Editing a minibinder against an NAD-binding protein

The target is an NAD-binding protein, possibly a single domain of it: MVAAYADPVVTTGGRGSALRVKLLNNLLFAAIAQLTLGGVEAGKALGIEESTLLDALAVSSGGSTAGRYITARGGAQPFIATVTPYLRKDVEACGDVAAETGVDLSTLLTAARSGPIGLGRPSPSETELLHEDHH

The starting binder is: MRKITEEELDKMLNEVYEDYLEDTDGEFDVDHFDFFFFKNALQINLYDIDPKELLKIVEKAGKEFKEELENQ

Folding the sequences together gives this model.
């Protein structure tokens, strides 16, 4: 069996695997960013200033590269303004991969689409899959 | 966690620049590049560097890359 040569992703080896790692990293970044911003919002309701929470998270187990970039851009609103068009493309690409491969990304896609960053709707391919779940 | 040297950071910046151009089919936006760097520079999280300082360095590099690309 020469399945490795018949499977372009496996045959392209590092590049194909690197692209899939990159897609998953992008999806995780989007999901973590949404959760981090949700934490910032909850923190404000609890009387914690945005910069105070982000600084504390950066040195705590709730810290992330997404949180560090939010801080670097000067807070939630400048971050959202900068990343929205790019994260939207990233999440759509992951939705397409899920539809094409059947890999279950639903938990990550839901997290990435739930929050202050407007990351768009499911892709056409993904939308067809979701409608089948209602049948 | 140790401080990153200028040579190490320059190497990362150039590697990410090449990946960025491939990903964007040669289109370049400085704000997109600095975001792309934070998202995709896999080893930067191993170093002790202030994220605001890092963003300044990446933005400067991005402007230089954009100028270089426009002069090709």
């Amino acid at each position: 069996m020469v399945a490795a040569y018949a499977d372009p992703v496996v045959t392209t080896g590092g590049r194909g695997s690197a692209l899939r790692v990159k897609l998953l990293n992008n999806l995780l970044f989007a999901a973590i960013a949404q959760l981090t911003l949700g934490g910032v919002e909850a923190g404000k309701a609890l009387g914690i200033e945005e910069s105070t929470l982000l600084d504390a998270l950066a040195v705590s187990s709730g810290g992330s590269t997404a949180g560090r970039y939010i801080t670097a851009r000067g807070g939630a609103q400048p971050f959202i303004a900068t990343v929205t068009p790019y994260l939207r493309k990233d999440v759509e690409a992951c939705g397409d991969v899920a539809a094409e491969t059947g890999v279950d990304l639903s938990t990550l896609l839901t997290a990435a689409r739930s929050g202050p960053i407007g990351l768009g709707r499911p892709s056409p391919s993904e939308t067809e899959l979701l409608h089948e779940d209602h049948h | 966690m140790r401080k990153i040297t200028e040579e190490e950071l320059d190497k990362m910046l150039n590697e990410v620049y090449e990946d960025y151009l491939e990903d964007t089919d040669g289109e370049f936006d400085v704000d997109h590049f600095d975001f792309f760097f934070f998202k995709n520079a896999l080893q930067i999280n191993l170093y002790d560097i202030d994220p605001k300082e890092l963003l300044k360095i990446v933005e400067k590099a991005g402007k230089e890359f954009k100028e270089e690309l426009e002069n090709q």

Every structure and binding outcome described here is computed, not measured.

What does E59Q do to the binder's fourth helix, where E59 forms a salt bridge with target R73? The modelled interaction gets stronger. Q59 only grazes R73, while binder F35 gains a backbone hydrogen bond to target Y69 and binder I49 loses one to target R68. Binder D31 and D34 already pair with R73, so this charge may be dispensable. E59Q joins the baseline, the best design so far.

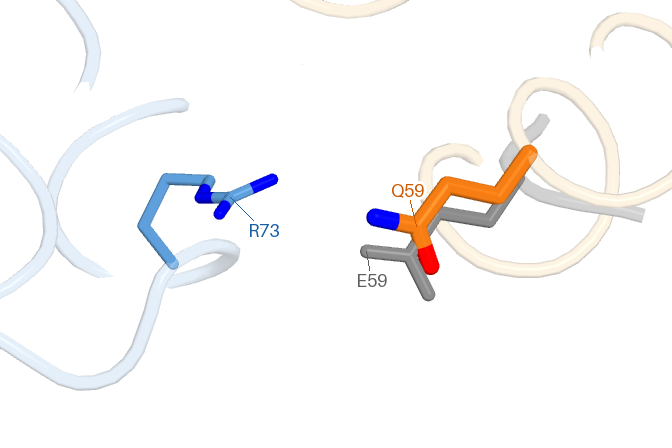
E59Q beside target R73, with the old side chain gray, the new one orange and target residues blue. Only one of the repeated predictions is pictured each time, with dashes for its possible hydrogen bonds; the description keeps to bonds found in a majority of the models.

How does Y20I fare in the binder's first helix, where Y20 has no lasting contact with the target? It is predicted to impair binding severely. No reliable complex emerges, perhaps because the tyrosine supports the binder's own fold.

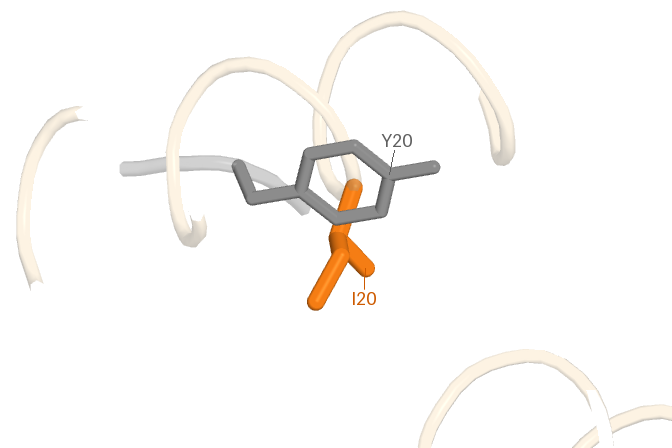
Y20I laid onto the baseline pose, with no target residue close enough to draw.

In the binder's second helix, D34 hydrogen-bonds to target Y69 and forms a salt bridge with R73. What follows from D34V? Binding is far less likely, by the model, which cannot place the binder with confidence. Valine can make neither polar interaction, a probable cause.

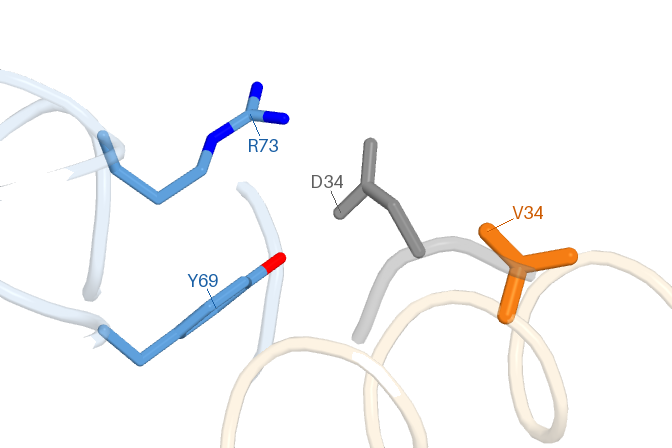
D34V laid onto the baseline pose, with target Y69 and R73.

What about N45D in the binder's third helix, where N45 hydrogen-bonds to target T65 and R68? Predicted binding is essentially unchanged, and the baseline stays. D45 rests against T65, keeps that hydrogen bond and forms a salt bridge with R68. Either small polar side chain seems to serve.

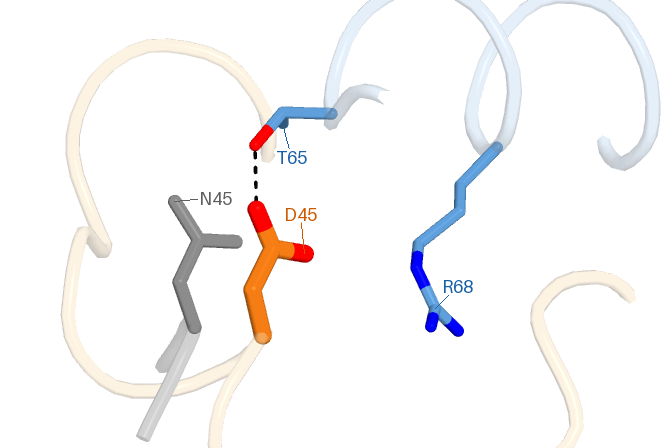
N45D with target T65 and R68.

Binder L55, in the fourth helix, lies against target A72 and R73. How does L55Y compare? It is expected to reduce affinity. Y55 keeps those neighbors and hydrogen-bonds to R73, but the binder moves. Despite new contacts elsewhere, binder K39 leaves target F29 and binder N45 loses its bond to target T65. The ring may be too bulky for the original fit.

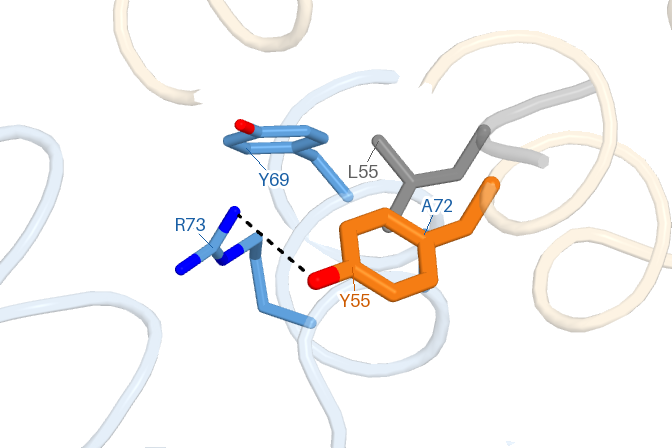
L55Y with target Y69, A72 and R73.

What happens with Q59D, given that binder Q59 only brushes target R73? The modelled interaction gets weaker. D59 makes no persistent target contact, and binder D34 loses its hydrogen bond to target Y69, although binder I49 regains its bond to target R68. Aspartate's shorter reach and lower helix propensity may both count.

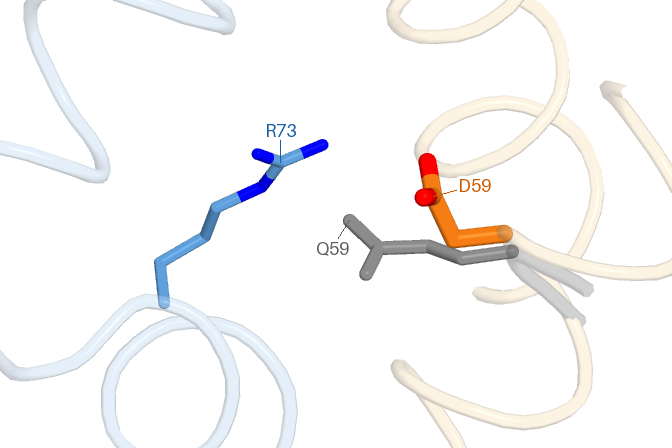
Q59D with target R73.

And Q59I, replacing that same glutamine at the edge of target R73? Binding is far less likely, by the model. No dependable pose is found. Losing so light a contact hardly explains this, but the site may prefer a long, polar side chain to a branched, hydrophobic one.

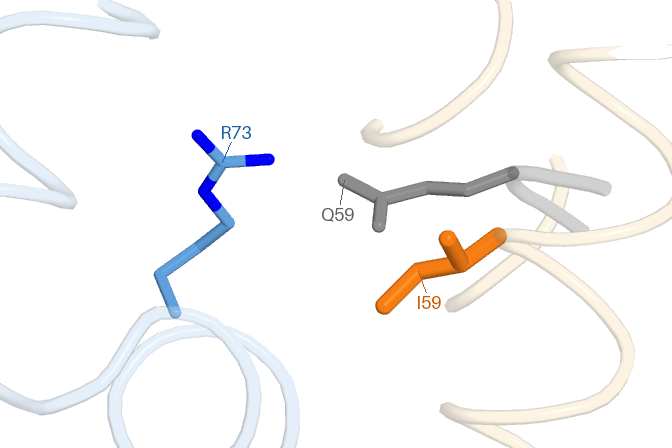
Q59I laid onto the baseline pose, with target R73.

Binder F38, in the second helix, sits against target Y69. What is the effect of F38T? It is expected to reduce affinity sharply. The model reaches no trustworthy arrangement, probably because threonine is too small to cover the surface the ring occupied.

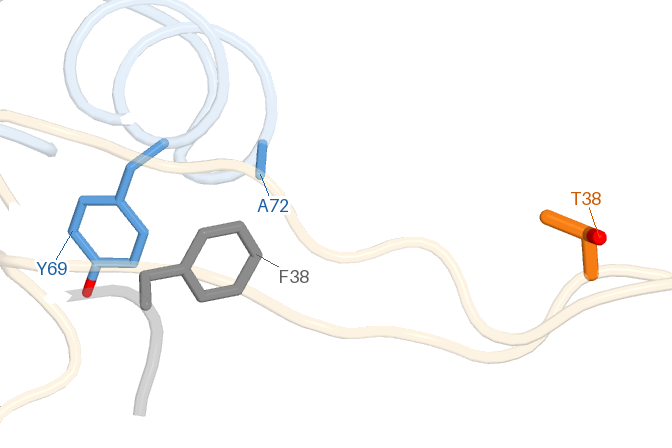
F38T laid onto the baseline pose, with target Y69 and A72.

Where does N40I lead, when N40 in the binder's second helix only skims target K22 and N26? The edit is predicted to impair binding. I40 holds no target contact, the binder repositions, and hydrogen bonds from binder F35 to target Y69 and binder N45 to target T65 disappear. A hydrophobic group may sit poorly beside this polar patch.

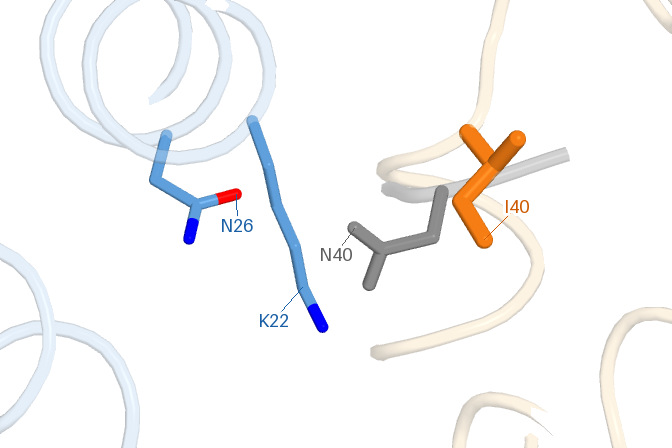
N40I with target K22 and N26.

What comes of K11R in the binder's first helix, where K11 makes no regular contact with the target? The modelled interaction stays about the same, so the baseline stands. R11 is equally unengaged, while binder I49 gains a backbone hydrogen bond to target R68 and binder F35 loses one to target Y69. Keeping the charge probably makes this a mild swap.

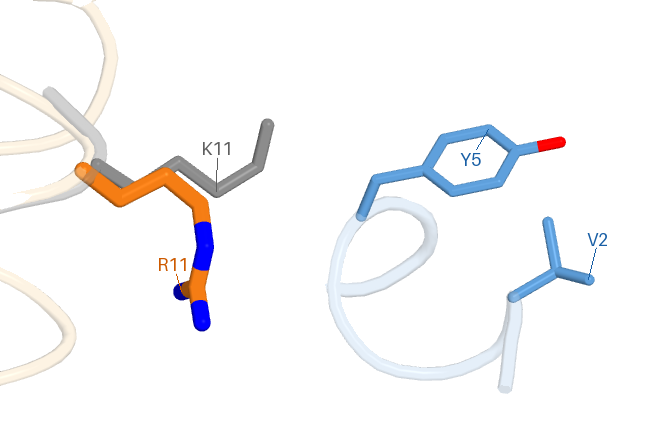
K11R with target V2 and Y5.

How does N45L play out, given binder N45's hydrogen bonds to target T65 and R68? By the model, this variant is less likely to bind. L45 makes only glancing contact with either. Leucine resembles asparagine and aspartate in size but cannot hydrogen-bond through its side chain, suggesting that polarity matters here.

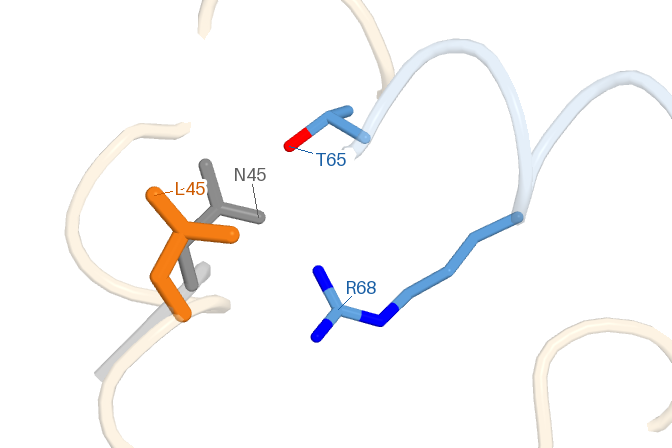
N45L with target T65 and R68.

What does D34T make of binder D34's links to target Y69 and R73? The modelled interaction gets much weaker. No credible complex is predicted, so a hydroxyl apparently cannot stand in for the carboxylate.

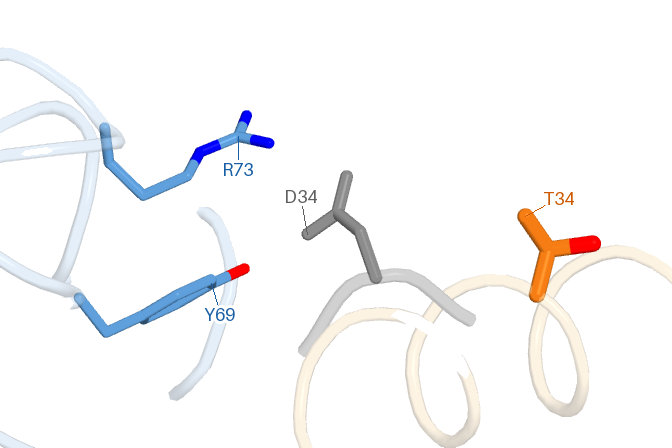
D34T laid onto the baseline pose, with target Y69 and R73.

And D34N, at the same aspartate bonded to target Y69 and R73? It is expected to reduce affinity, though less than valine or threonine. N34 scarcely reaches either partner, while binder P51 gains contact with target T71 and A72. Asparagine keeps aspartate's shape, so the negative charge appears important, and the branching of the other replacements may add a penalty.

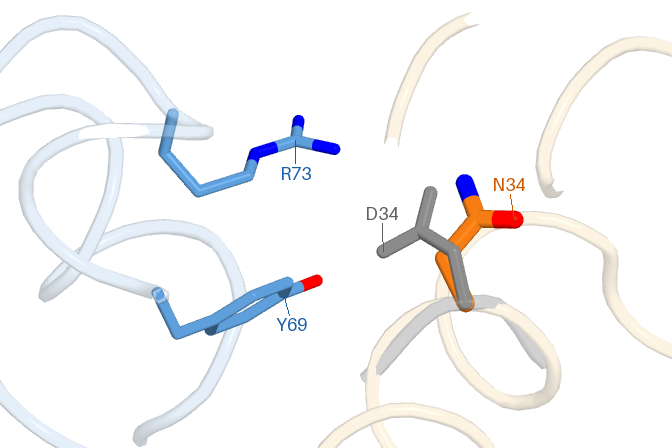
D34N with target Y69 and R73.

What results from L42G in the binder's third helix, where L42 has no sustained target contact? It is predicted to improve binding and enters the baseline alongside E59Q. G42 has no such contact either, so the contacts leave the gain unexplained. Glycine might relieve crowding or let the backbone adjust.

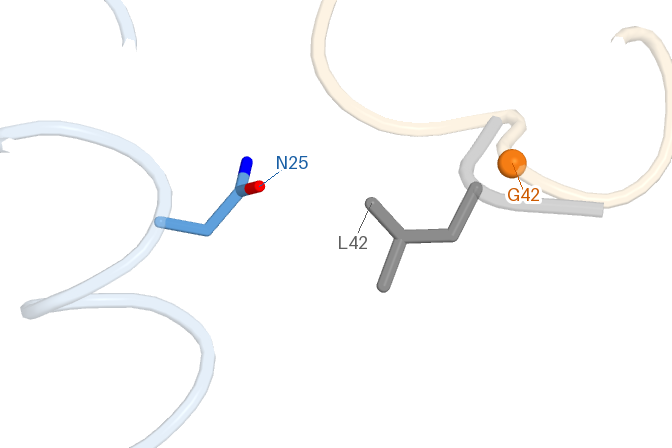
L42G with target N25.

Binder D23, in the first helix, forms a salt bridge with target K22. How does D23S turn out? Expected affinity is about level, and the baseline is kept. S23 no longer engages the target, suggesting that this bridge contributes little.

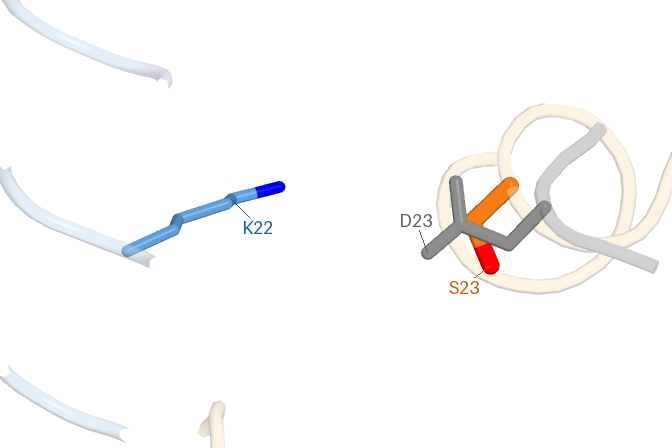
D23S with target K22.

What does K39W bring to the binder's second helix, where K39 lies along target N26 and F29 and forms a salt bridge with D90? The modelled interaction gets weaker. W39 meets target K22 and N26 and hydrogen-bonds to N26, but the F29 and D90 contacts go, as does binder D29's hydrogen bond to target Y86. Lysine probably fits because it combines a hydrocarbon stem with a positive tip.

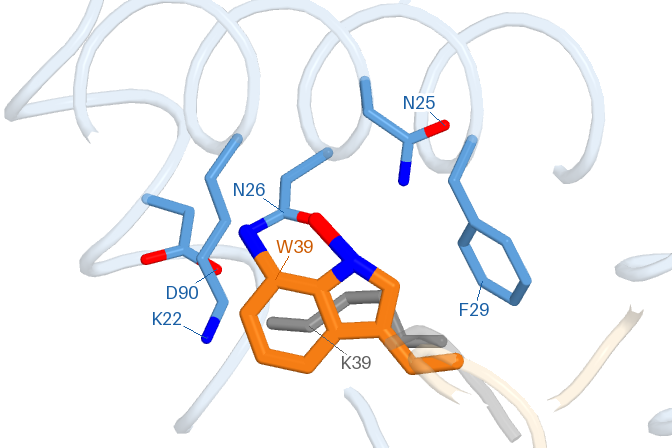
K39W with target K22, N25, N26, F29 and D90.

In the current baseline, binder F38 rests on target Y69 and A72. What happens with F38W? It is expected to enhance affinity and is carried into the baseline. W38 keeps both contacts and extends to target R68, while binder D34 now also presses against Y69. The broader ring likely covers more of this surface, consistent with the predicted loss for small threonine.

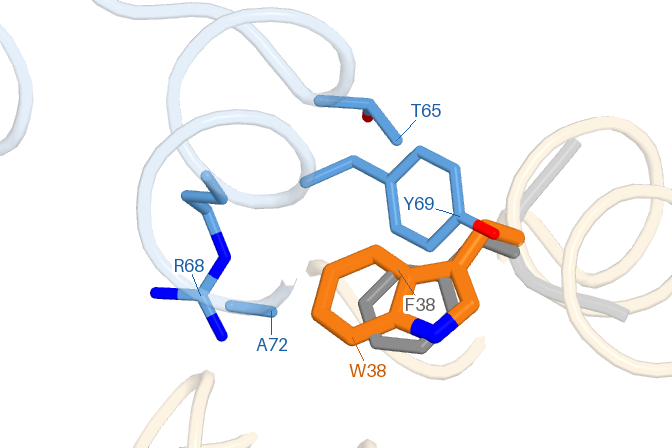
F38W with target T65, R68, Y69 and A72.

Binder D31, in the second helix, forms a salt bridge with target R73. How does D31Q fare? Binding is less likely, by the model. Q31 lies against target T82 instead, which apparently does not make up for the lost charge pair.

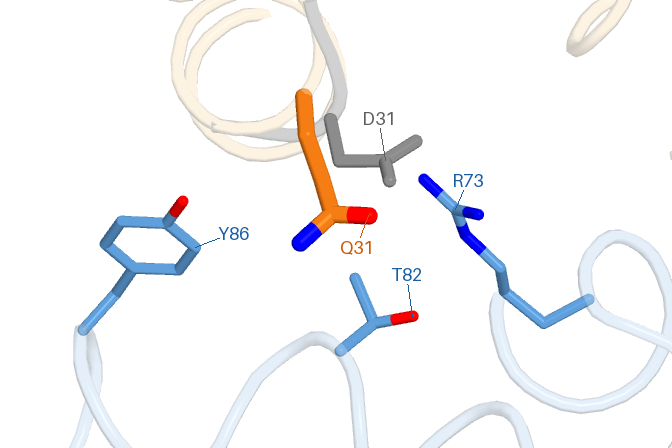
D31Q with target R73, T82 and Y86.

And D31A, at that same binder aspartate paired with target R73? It is predicted to impair binding greatly. A31 only just reaches R73. Like glutamine, alanine lacks the charge, and it also offers no substitute contact, which may explain the larger loss.

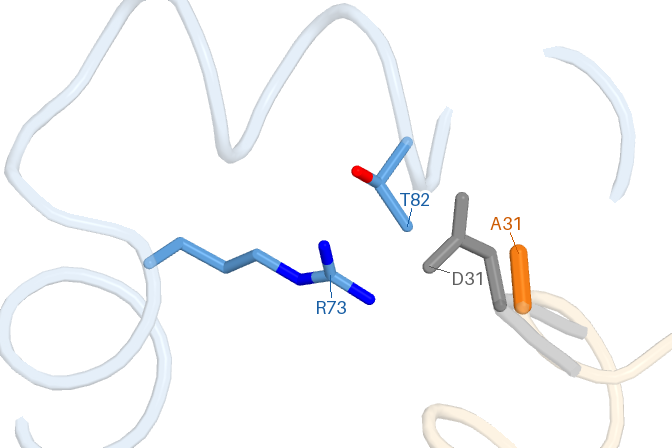
D31A with target R73 and T82.

The best design overall carries F38W/L42G/E59Q. Its interface is modelled with confidence, and it is predicted to bind far better than the starting binder.

Its sequence is: MRKITEEELDKMLNEVYEDYLEDTDGEFDVDHFDFFFWKNAGQINLYDIDPKELLKIVQKAGKEFKEELENQ

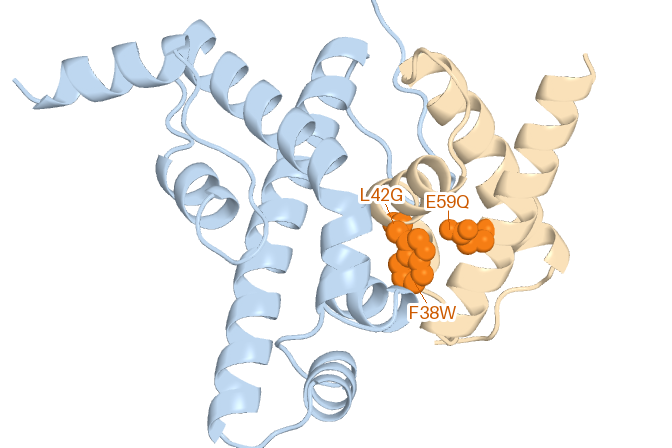
The final complex, with the target pale blue, the binder pale orange and side chains that differ from the start as orange spheres.

So what does this target want from a binder? The predictions favor an interface centered on the binder's second helix: aspartates at 31 and 34 for target R73, a large aromatic at 38 across target R68, Y69 and A72, and lysine at 39 for target D90. Binder F35, never edited, nestles among target F29, Y69, V83, Y86 and L87.

Around that core, they favor asparagine or aspartate at binder position 45 for target T65 and R68, leucine over tyrosine at 55, glutamine at 59 and glycine at 42. Not every salt bridge appears necessary, since those from binder D23 and E59 can go at no predicted cost. The predictions argue against neutralizing binder D31 or D34, shrinking 38, putting tryptophan at 39, or placing branched hydrophobic residues at 40, 45 or 59. They also favor keeping binder Y20, even though it makes no lasting contact with the target.